# Reading an antibody interface on a bacterial mRNA interferase

The surface in question belongs to a bacterial mRNA interferase. It combines a strand patch of isoleucine and leucine, bordered by charged side chains, with the nearby N-terminus and an arginine-bearing loop. An antibody Fv covers it. All structures and binding outcomes here are computed predictions, with no measured affinities behind them.

Target sequence: MPLEISKFSIFIADLGETLGTEPGKIRPVVVIQTDLLNDAHPSTIVCPLTTNILPKGQPIRVRVSPSRSSGLRQDSEVMVDQIRTIDNRRFLRRIGRLTRGQKERLARAVHLLVCE

Starting Fv: VH: EVQLQQSGPELVQPGASVKISCKTSGYSYNLREIHWVKQSHGKSLEWIGGININNGETSYKQSFKDKATLTVDKSSSTAYMELNSLTSEDSAVYYCATSDFEYWGQGTLVTVSA VL: DILLTQSPAILSVSPGERVSFSCRASQSVDQYLHWFQQRINGSPRLLIEYASISLSGIPSRFSGSGSGTDFTLTINSVESEDIADYYCQQTKSKPLTFGSGTKLEIK

This is the structural model for those sequences.
Amino acid sequence: MPLEISKFSIFIADLGETLGTEPGKIRPVVVIQTDLLNDAHPSTIVCPLTTNILPKGQPIRVRVSPSRSSGLRQDSEVMVDQIRTIDNRRFLRRIGRLTRGQKERLARAVHLLVCE
Amino acid sequence: EVQLQQSGPELVQPGASVKISCKTSGYSYNLREIHWVKQSHGKSLEWIGGININNGETSYKQSFKDKATLTVDKSSSTAYMELNSLTSEDSAVYYCATSDFEYWGQGTLVTVSA
Amino acid sequence: DILLTQSPAILSVSPGERVSFSCRASQSVDQYLHWFQQRINGSPRLLIEYASISLSGIPSRFSGSGSGTDFTLTINSVESEDIADYYCQQTKSKPLTFGSGTKLEIK
């Protein structure tokens, strides 16, 4: 069965080579694409996660703690300013999803960055 | 969580065939293929091949193309590996594993005796 | 075929010591390198996937590092339950291949 892609799920994905300030490598990403497109569209909009935690108050970073629900083993931040589309073949495995509070913070961060 | 349950040990004569089963139960978002792995006594693990559980497409290590046949029965959630023309070199433990190798069967011992 | 060379063949350490397992690939596998533990009479158990990502339920004393051709599995403080064989595996290209293994012994 193909991987089921849904909004706010966290996957391990192969982002390819690191280029300049763009994160690459195999790392966690969170899906931010609407479920209206998921599973029908051959590519998916994501934000990568990093364990390089920035000093407090960064409006374009969303903290995601290690937990059973997130599937993460280390404190991480969603890099909203690194939003991108990836081919669905880059998804390797699903590891979890965001909590309700994290979804709300991520939605606000994306709105701030992209819509205001 | 996924469990893979393999059929029991086989004691067979040279030249015979054996068919090993691997029944999957439980749920995983990541389950797409079943892989088969050989481990001879005191030796490392050797990948035999894999089968897509949805469409039945197979891939084989070249040395096993004429030895092993992989099939799947979707209605019973069971994958099969048939080994033909058995020789003593086929005596080993055979494992099935999920596509990400996160879950493994318990192994099936095949002993080919003269 | 991509050859994975594991060294040493046997590691013998005392409880509480730090130990490292080496895996070298004959060509780059990027990060498509995984580590397995196999206890006597047991099935292989996935510890680390994609070089450095630990599976849920794996003790934090296990970690992995490396990329390309050189990879390391580390146990920061060995416990007696860690007595096992350890294998690396690459999934970059078919045929999928495993290393020859390193046996961990506890003195």

Numbering runs sequentially along each chain, not by an antibody scheme. Binder residues are marked VH or VL, and unmarked residues are the target's. Each variant is built on the running best, initially the starting Fv, and compared with it.

## VH N30G/R32S

In CDR-H1, VH Asn30 rests against Arg93 and hydrogen-bonds to the Arg94 backbone, while VH Arg32 lies along Met1, Pro2 and Leu3. Does N30G/R32S retain less predicted affinity?

Yes, far less, and no reliable pose emerges. Shortening both side chains probably removes support from this loop, though their effects cannot be separated.

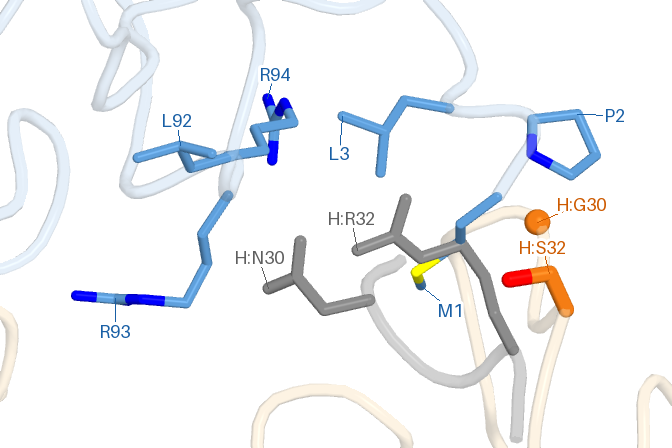
VH N30G/R32S near Met1–Leu3 and Leu92–Arg94, with old side chains gray, new ones orange and target residues blue. Dashes in these pictures mark polar contacts in a single prediction; only those that persist from model to model count as bonds in the text.

## VH R32Y

Suppose only VH Arg32 changes, offering the N-terminus an aromatic ring. Would R32Y hold the target more firmly in the model?

No, far less firmly, with no dependable placement. A rigid ring may be unable to follow the terminus as flexible arginine does.

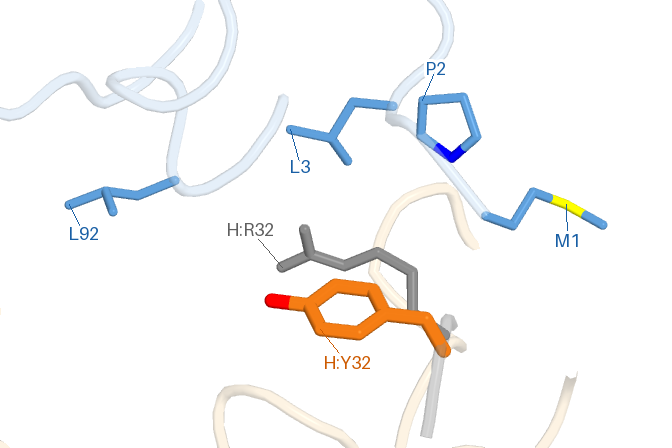
VH R32Y beside Met1, Pro2, Leu3 and Leu92.

## VL I53D/S54Q

In CDR-L2, VL Ile53 touches Ile12 and VL Ser54 touches Arg73. What would you expect I53D/S54Q to do to binding?

It is predicted to weaken it greatly, leaving the pose uncertain. A charge against hydrophobic Ile12 is a plausible cause, but the larger glutamine may contribute.

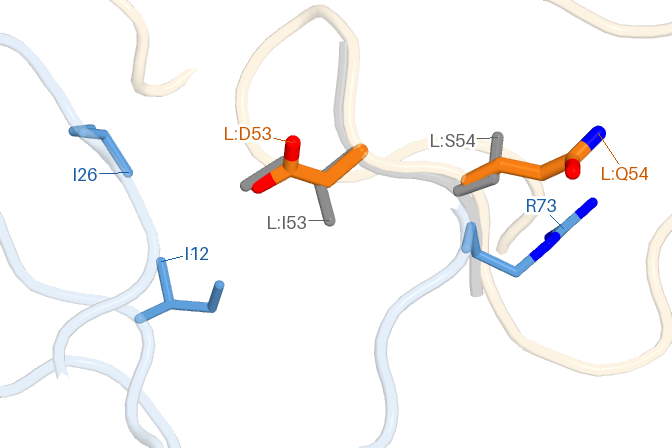
VL I53D/S54Q laid onto the earlier pose, near Ile12, Ile26 and Arg73.

## VH E102Q and VL Q31N

VH Glu102, in CDR-H3, forms a salt bridge with Arg93. VL Gln31, in CDR-L1, contacts Ile26 and hydrogen-bonds to its backbone. In which direction does E102Q/Q31N push predicted binding?

Steeply downward, with no trustworthy pose. One mutation removes a charge and the other shortens an amide's reach, and either could matter.

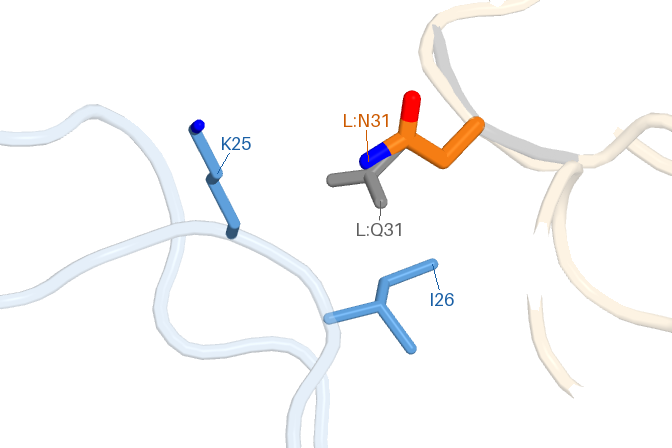
VL Q31N laid onto the earlier pose, beside Lys25 and Ile26.

## VH R32G

Now remove the side chain that VH Arg32 lays along the N-terminus. Does R32G retain less computed affinity?

Yes, far less, and the complex cannot be modelled with confidence. Since tyrosine also fares badly, the position seems to need arginine's reach or polar tip, beyond mere bulk.

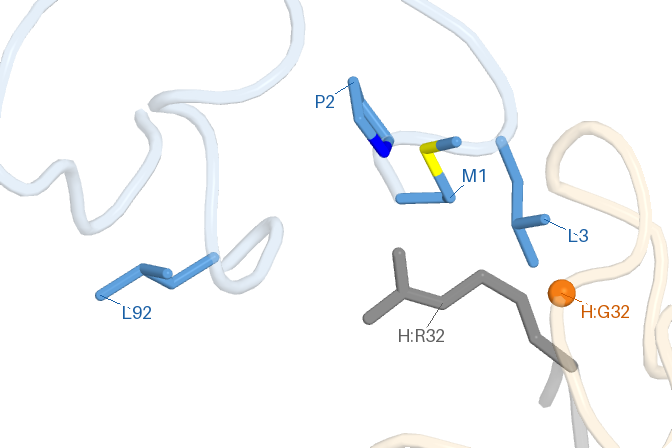
VH R32G beside Met1, Pro2, Leu3 and Leu92.

## VH N30F

VH Asn30 presents a small amide to Arg93 and the Arg94 backbone. With N30F, would the modelled hold be firmer?

No, much weaker, and no convincing pose appears. Phenylalanine cannot offer a side-chain hydrogen bond and may be too large here.

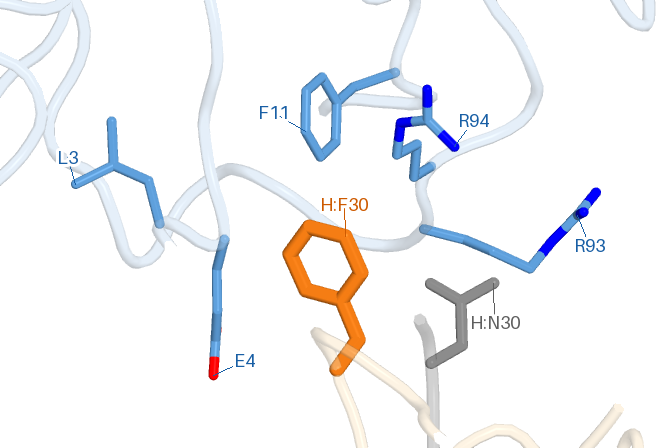
VH N30F among Leu3, Glu4, Phe11, Arg93 and Arg94.

## VH D100G and VL S56W

VH Asp100, in CDR-H3, leans on Arg93, while VL Ser56, in CDR-L2, has no lasting target contact. What do you expect from D100G/S56W?

Predicted binding strengthens, and both mutations enter the running best. VH Gly100 makes no steady contact, but VL Trp56 spreads across Pro66, Ser67, Arg68 and Gly71. Nearby, VL Ser54 and the VL Pro59 backbone gain hydrogen bonds to Arg73, while the VL Leu55 backbone loses one. The broad indole surface is an attractive explanation, although neither mutation is tested alone.

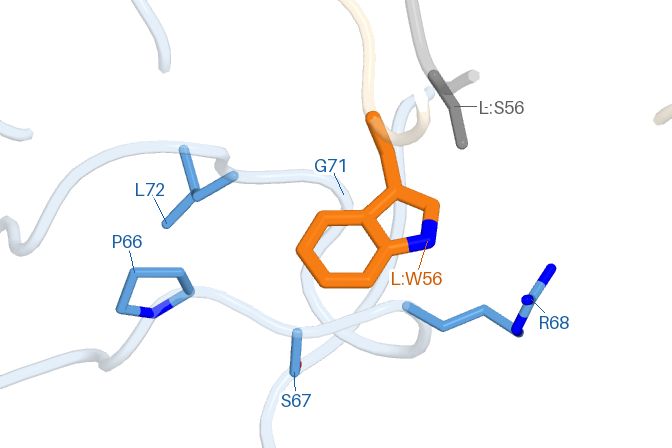
VL S56W with Pro66, Ser67, Arg68, Gly71 and Leu72.

## VL S54G

VL Ser54 now both touches Arg73 and hydrogen-bonds to it. Which way does S54G move predicted binding?

Upward, so it is carried forward. VL Gly54 only grazes Arg73, and the contacts do not explain the gain. Perhaps extra room or backbone freedom helps the loop settle.

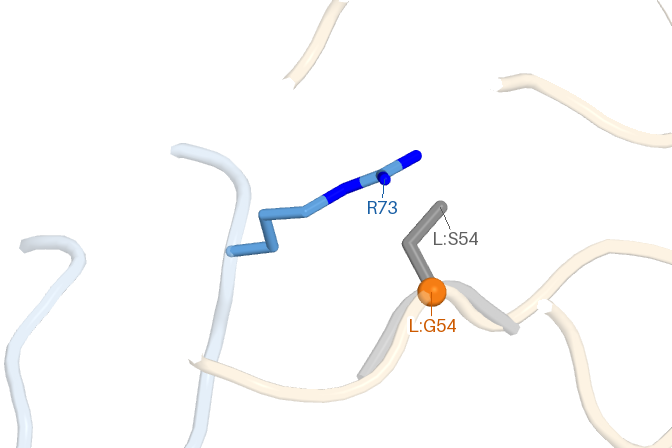
VL S54G beside Arg73.

## VH R32G and VL Y50L

VH Arg32 currently touches Met1 and Leu3, and VL Tyr50, in CDR-L2, covers Ile12, Ile26 and Leu92. Does R32G/Y50L retain less predicted affinity?

Yes, far less, without a reliable pose. R32G alone was already very damaging, so we learn little about the leucine.

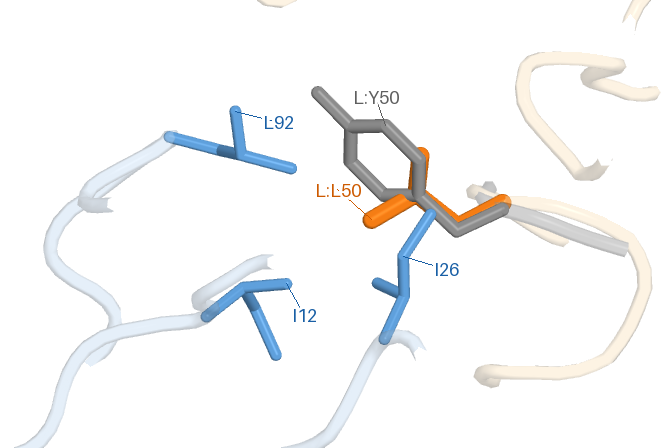
VL Y50L facing Ile12, Ile26 and Leu92.

## VH Y29S and VL Y50A

VH Tyr29, in CDR-H1, lies against Arg94, and VL Tyr50 spans the hydrophobic patch. Would trimming both with Y29S/Y50A tighten the modelled hold?

No, it is about as firm as before, and the running best stands. VH Ser29 merely brushes Leu3 and Arg94, and VL Ala50 keeps only Ile26. New contacts may compensate: VL Ile53 reaches Ile26, VL Leu55 reaches Ile95, and VH Arg32 hydrogen-bonds to the Leu92 backbone.

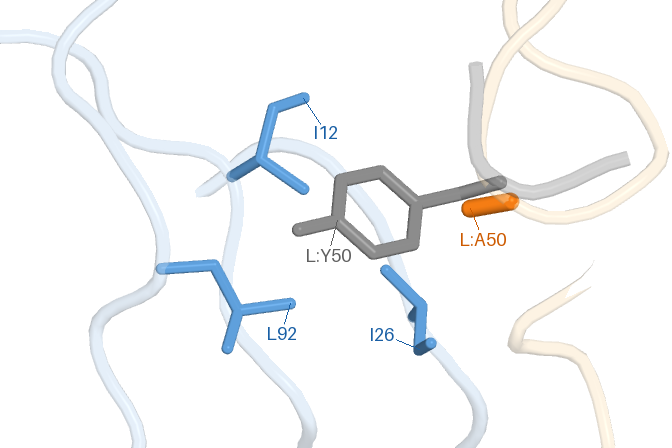
VL Y50A facing Ile12, Ile26 and Leu92.

## VL Y50E

Consider an acid where VL Tyr50 meets Ile12, Ile26 and Leu92. What should Y50E do to binding?

The prediction is a large loss, with no credible pose. Alanine was tolerated in the preceding pair, so burying a carboxylate among hydrocarbons is a likelier problem than losing the ring.

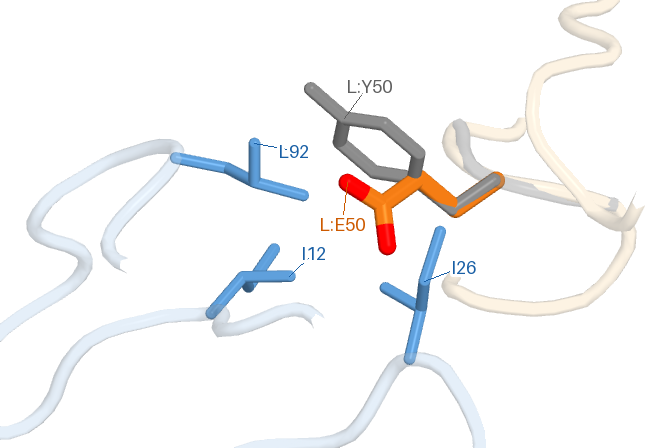
VL Y50E laid onto the earlier pose, near Ile12, Ile26 and Leu92.

## VH N30D

VH Asn30 contacts Arg93 and Arg94 and hydrogen-bonds to the latter's backbone. In which direction does N30D push computed binding?

It stays about level, and asparagine remains. VH Asp30 touches Leu3 and Arg93 but lacks the hydrogen bond. Set beside phenylalanine, this suggests that compact, polar character matters more than that particular bond.

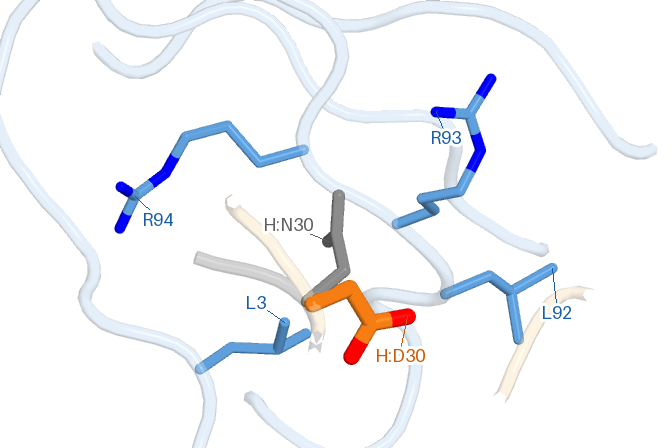
VH N30D among Leu3, Leu92, Arg93 and Arg94.

## VL G54M

VL Gly54 hardly meets Arg73. Given a long side chain here, does G54M retain less predicted affinity?

Yes, less, so glycine stays. VL Met54 contacts Arg73, and the VL Leu55 and VL Ile58 backbones gain hydrogen bonds to it, but VL Trp56 loses Pro66 and Gly71. Added bulk may shift the loop at the tryptophan's expense.

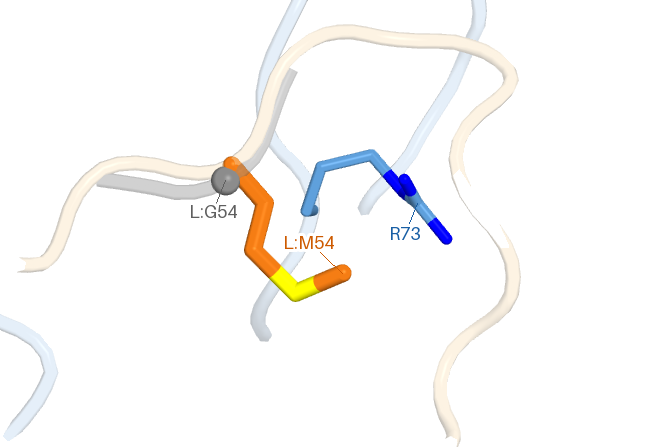
VL G54M beside Arg73.

## VH Y27H and VL Q31V

VH Tyr27, in CDR-H1, hydrogen-bonds to Glu4 at this stage. VL Gln31 touches Lys25 and Ile26 and bonds to the Ile26 backbone. Would Y27H/Q31V grip more firmly in the model?

No, less firmly. VH His27 has no steady contact, VL Val31 keeps only its packing against Ile26, and VL Tyr32 loses Leu92. Either missing hydrogen bond could contribute.

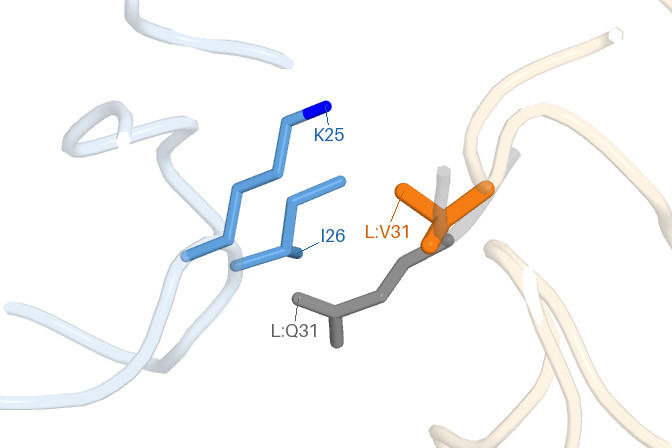
VL Q31V beside Lys25 and Ile26.

## VH G100H

VH Gly100 makes no lasting contact with the target. What would you expect G100H to change, if anything?

Predicted binding strengthens, and histidine joins the running best. VH His100 lies against Arg93, the VH Glu102 salt bridge to Arg93 returns, and VL Ile53 and VL Leu55 gain Ile26 and Ile95 respectively. The ring plausibly supports the arginine in a space that glycine leaves empty.

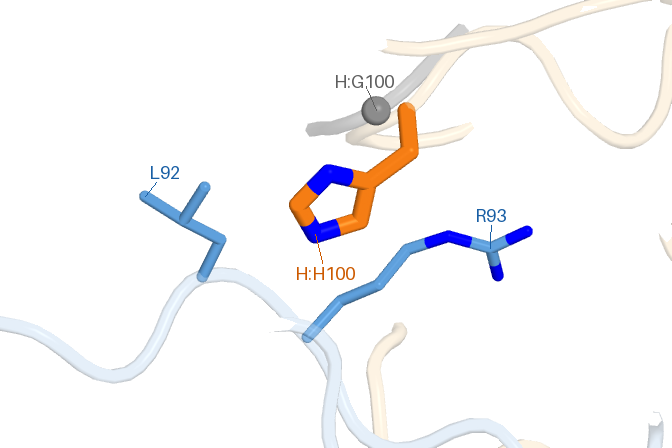
VH G100H beside Leu92 and Arg93.

## VH N30R and VL G54T

VH Asn30 still contacts Arg93 and Arg94, with its bond to the Arg94 backbone, and VL Gly54 only skims Arg73. Where does N30R/G54T send predicted binding?

Far downward. VH Arg30 leaves its old partners for a salt bridge with Glu4, VL Thr54 hydrogen-bonds to Arg73, and VH Arg32 loses a bond to the Met1 backbone. Both positions have fared poorly with larger residues, so either may be responsible despite the new polar contacts.

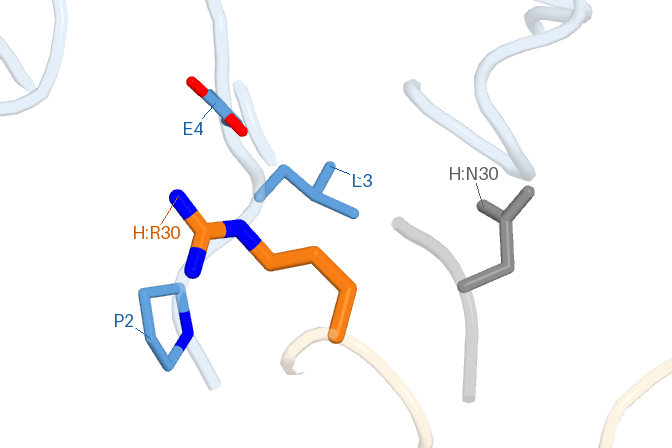
VH N30R near Pro2, Leu3 and Glu4, with the old binder laid onto the new pose.

## VH Y27T

In the present running best, VH Tyr27 just brushes Glu4. Does Y27T retain less computed affinity?

No, about the same, and it is not adopted. VH Thr27 has no steady contact, suggesting that the tyrosine contributes little by now.

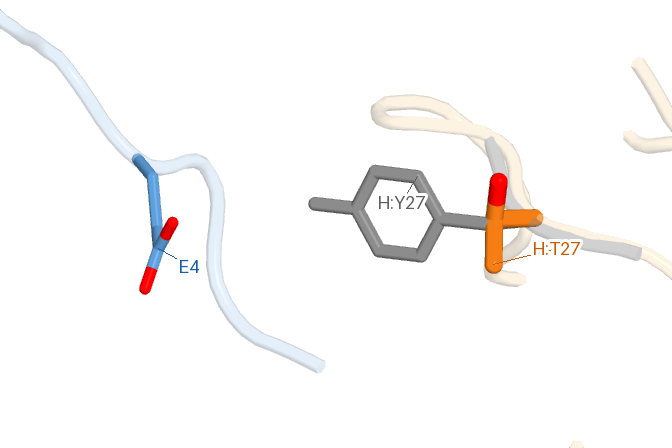
VH Y27T near Glu4.

## VH Y29A and VL L55F

VH Tyr29 rests against Arg94, and VL Leu55, in CDR-L2, against Ile95. Would Y29A/L55F give a firmer modelled hold?

No, about as firm, so neither is kept. VH Ala29 scarcely reaches Arg94, and VL Phe55 meets Arg93 instead of Ile95. VH His100 gains a bond to the Leu92 backbone, while VH Glu102 loses its salt bridge and VL Trp56 loses its Pro66 contact and Gly71 bond. These changes may roughly cancel.

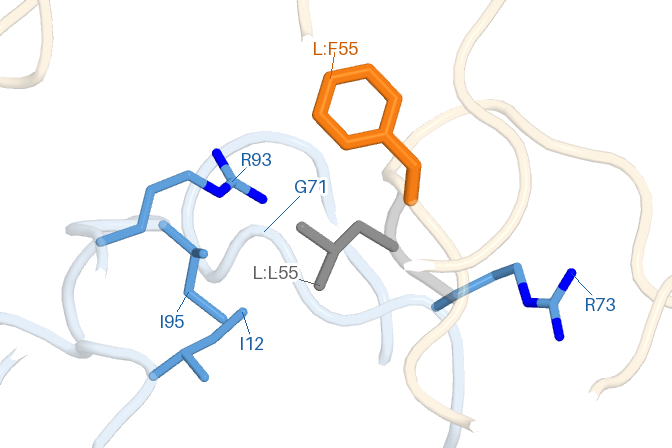
VL L55F among Ile12, Gly71, Arg73, Arg93 and Ile95.

## What this target wants

The best design overall carries VH D100H and VL S54G/S56W. Its predicted binding is far better than that of the starting Fv, and its interface is modelled with confidence.

Final Fv: VH: EVQLQQSGPELVQPGASVKISCKTSGYSYNLREIHWVKQSHGKSLEWIGGININNGETSYKQSFKDKATLTVDKSSSTAYMELNSLTSEDSAVYYCATSHFEYWGQGTLVTVSA VL: DILLTQSPAILSVSPGERVSFSCRASQSVDQYLHWFQQRINGSPRLLIEYASIGLWGIPSRFSGSGSGTDFTLTINSVESEDIADYYCQQTKSKPLTFGSGTKLEIK

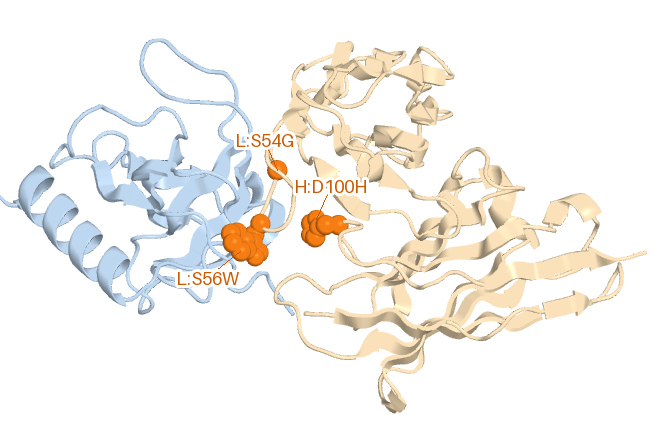
The final complex, with the target pale blue, the binder pale orange and side chains that differ from the start as orange spheres.

On the VH side, the predictions favor arginine at 32, lying along the target's N-terminus and bonding to its backbone, and a compact polar residue at 30. Arg93 is met by histidine at VH 100 and by acids at VH 102 and VL 49, although the acids are never tested singly. VH 27 and 29 appear more forgiving.

On the VL side, they favor nonpolar cover for Ile12, Ile26 and Leu92, supplied by VL Tyr50 and VL Ile53. Beside these, VL Gln31 bonds to the Ile26 backbone and VL Tyr32 to Asp14. Tryptophan at VL 56 covers the target's Pro66–Leu72 loop, glycine is preferred at VL 54, and framework backbone supplies hydrogen bonds to Arg73.

The predictions argue against acids facing the hydrophobic patch, bulk at VH 30 or VL 54, and replacing VH Arg32. They also warn that a new hydrogen bond or salt bridge need not improve the interface as a whole.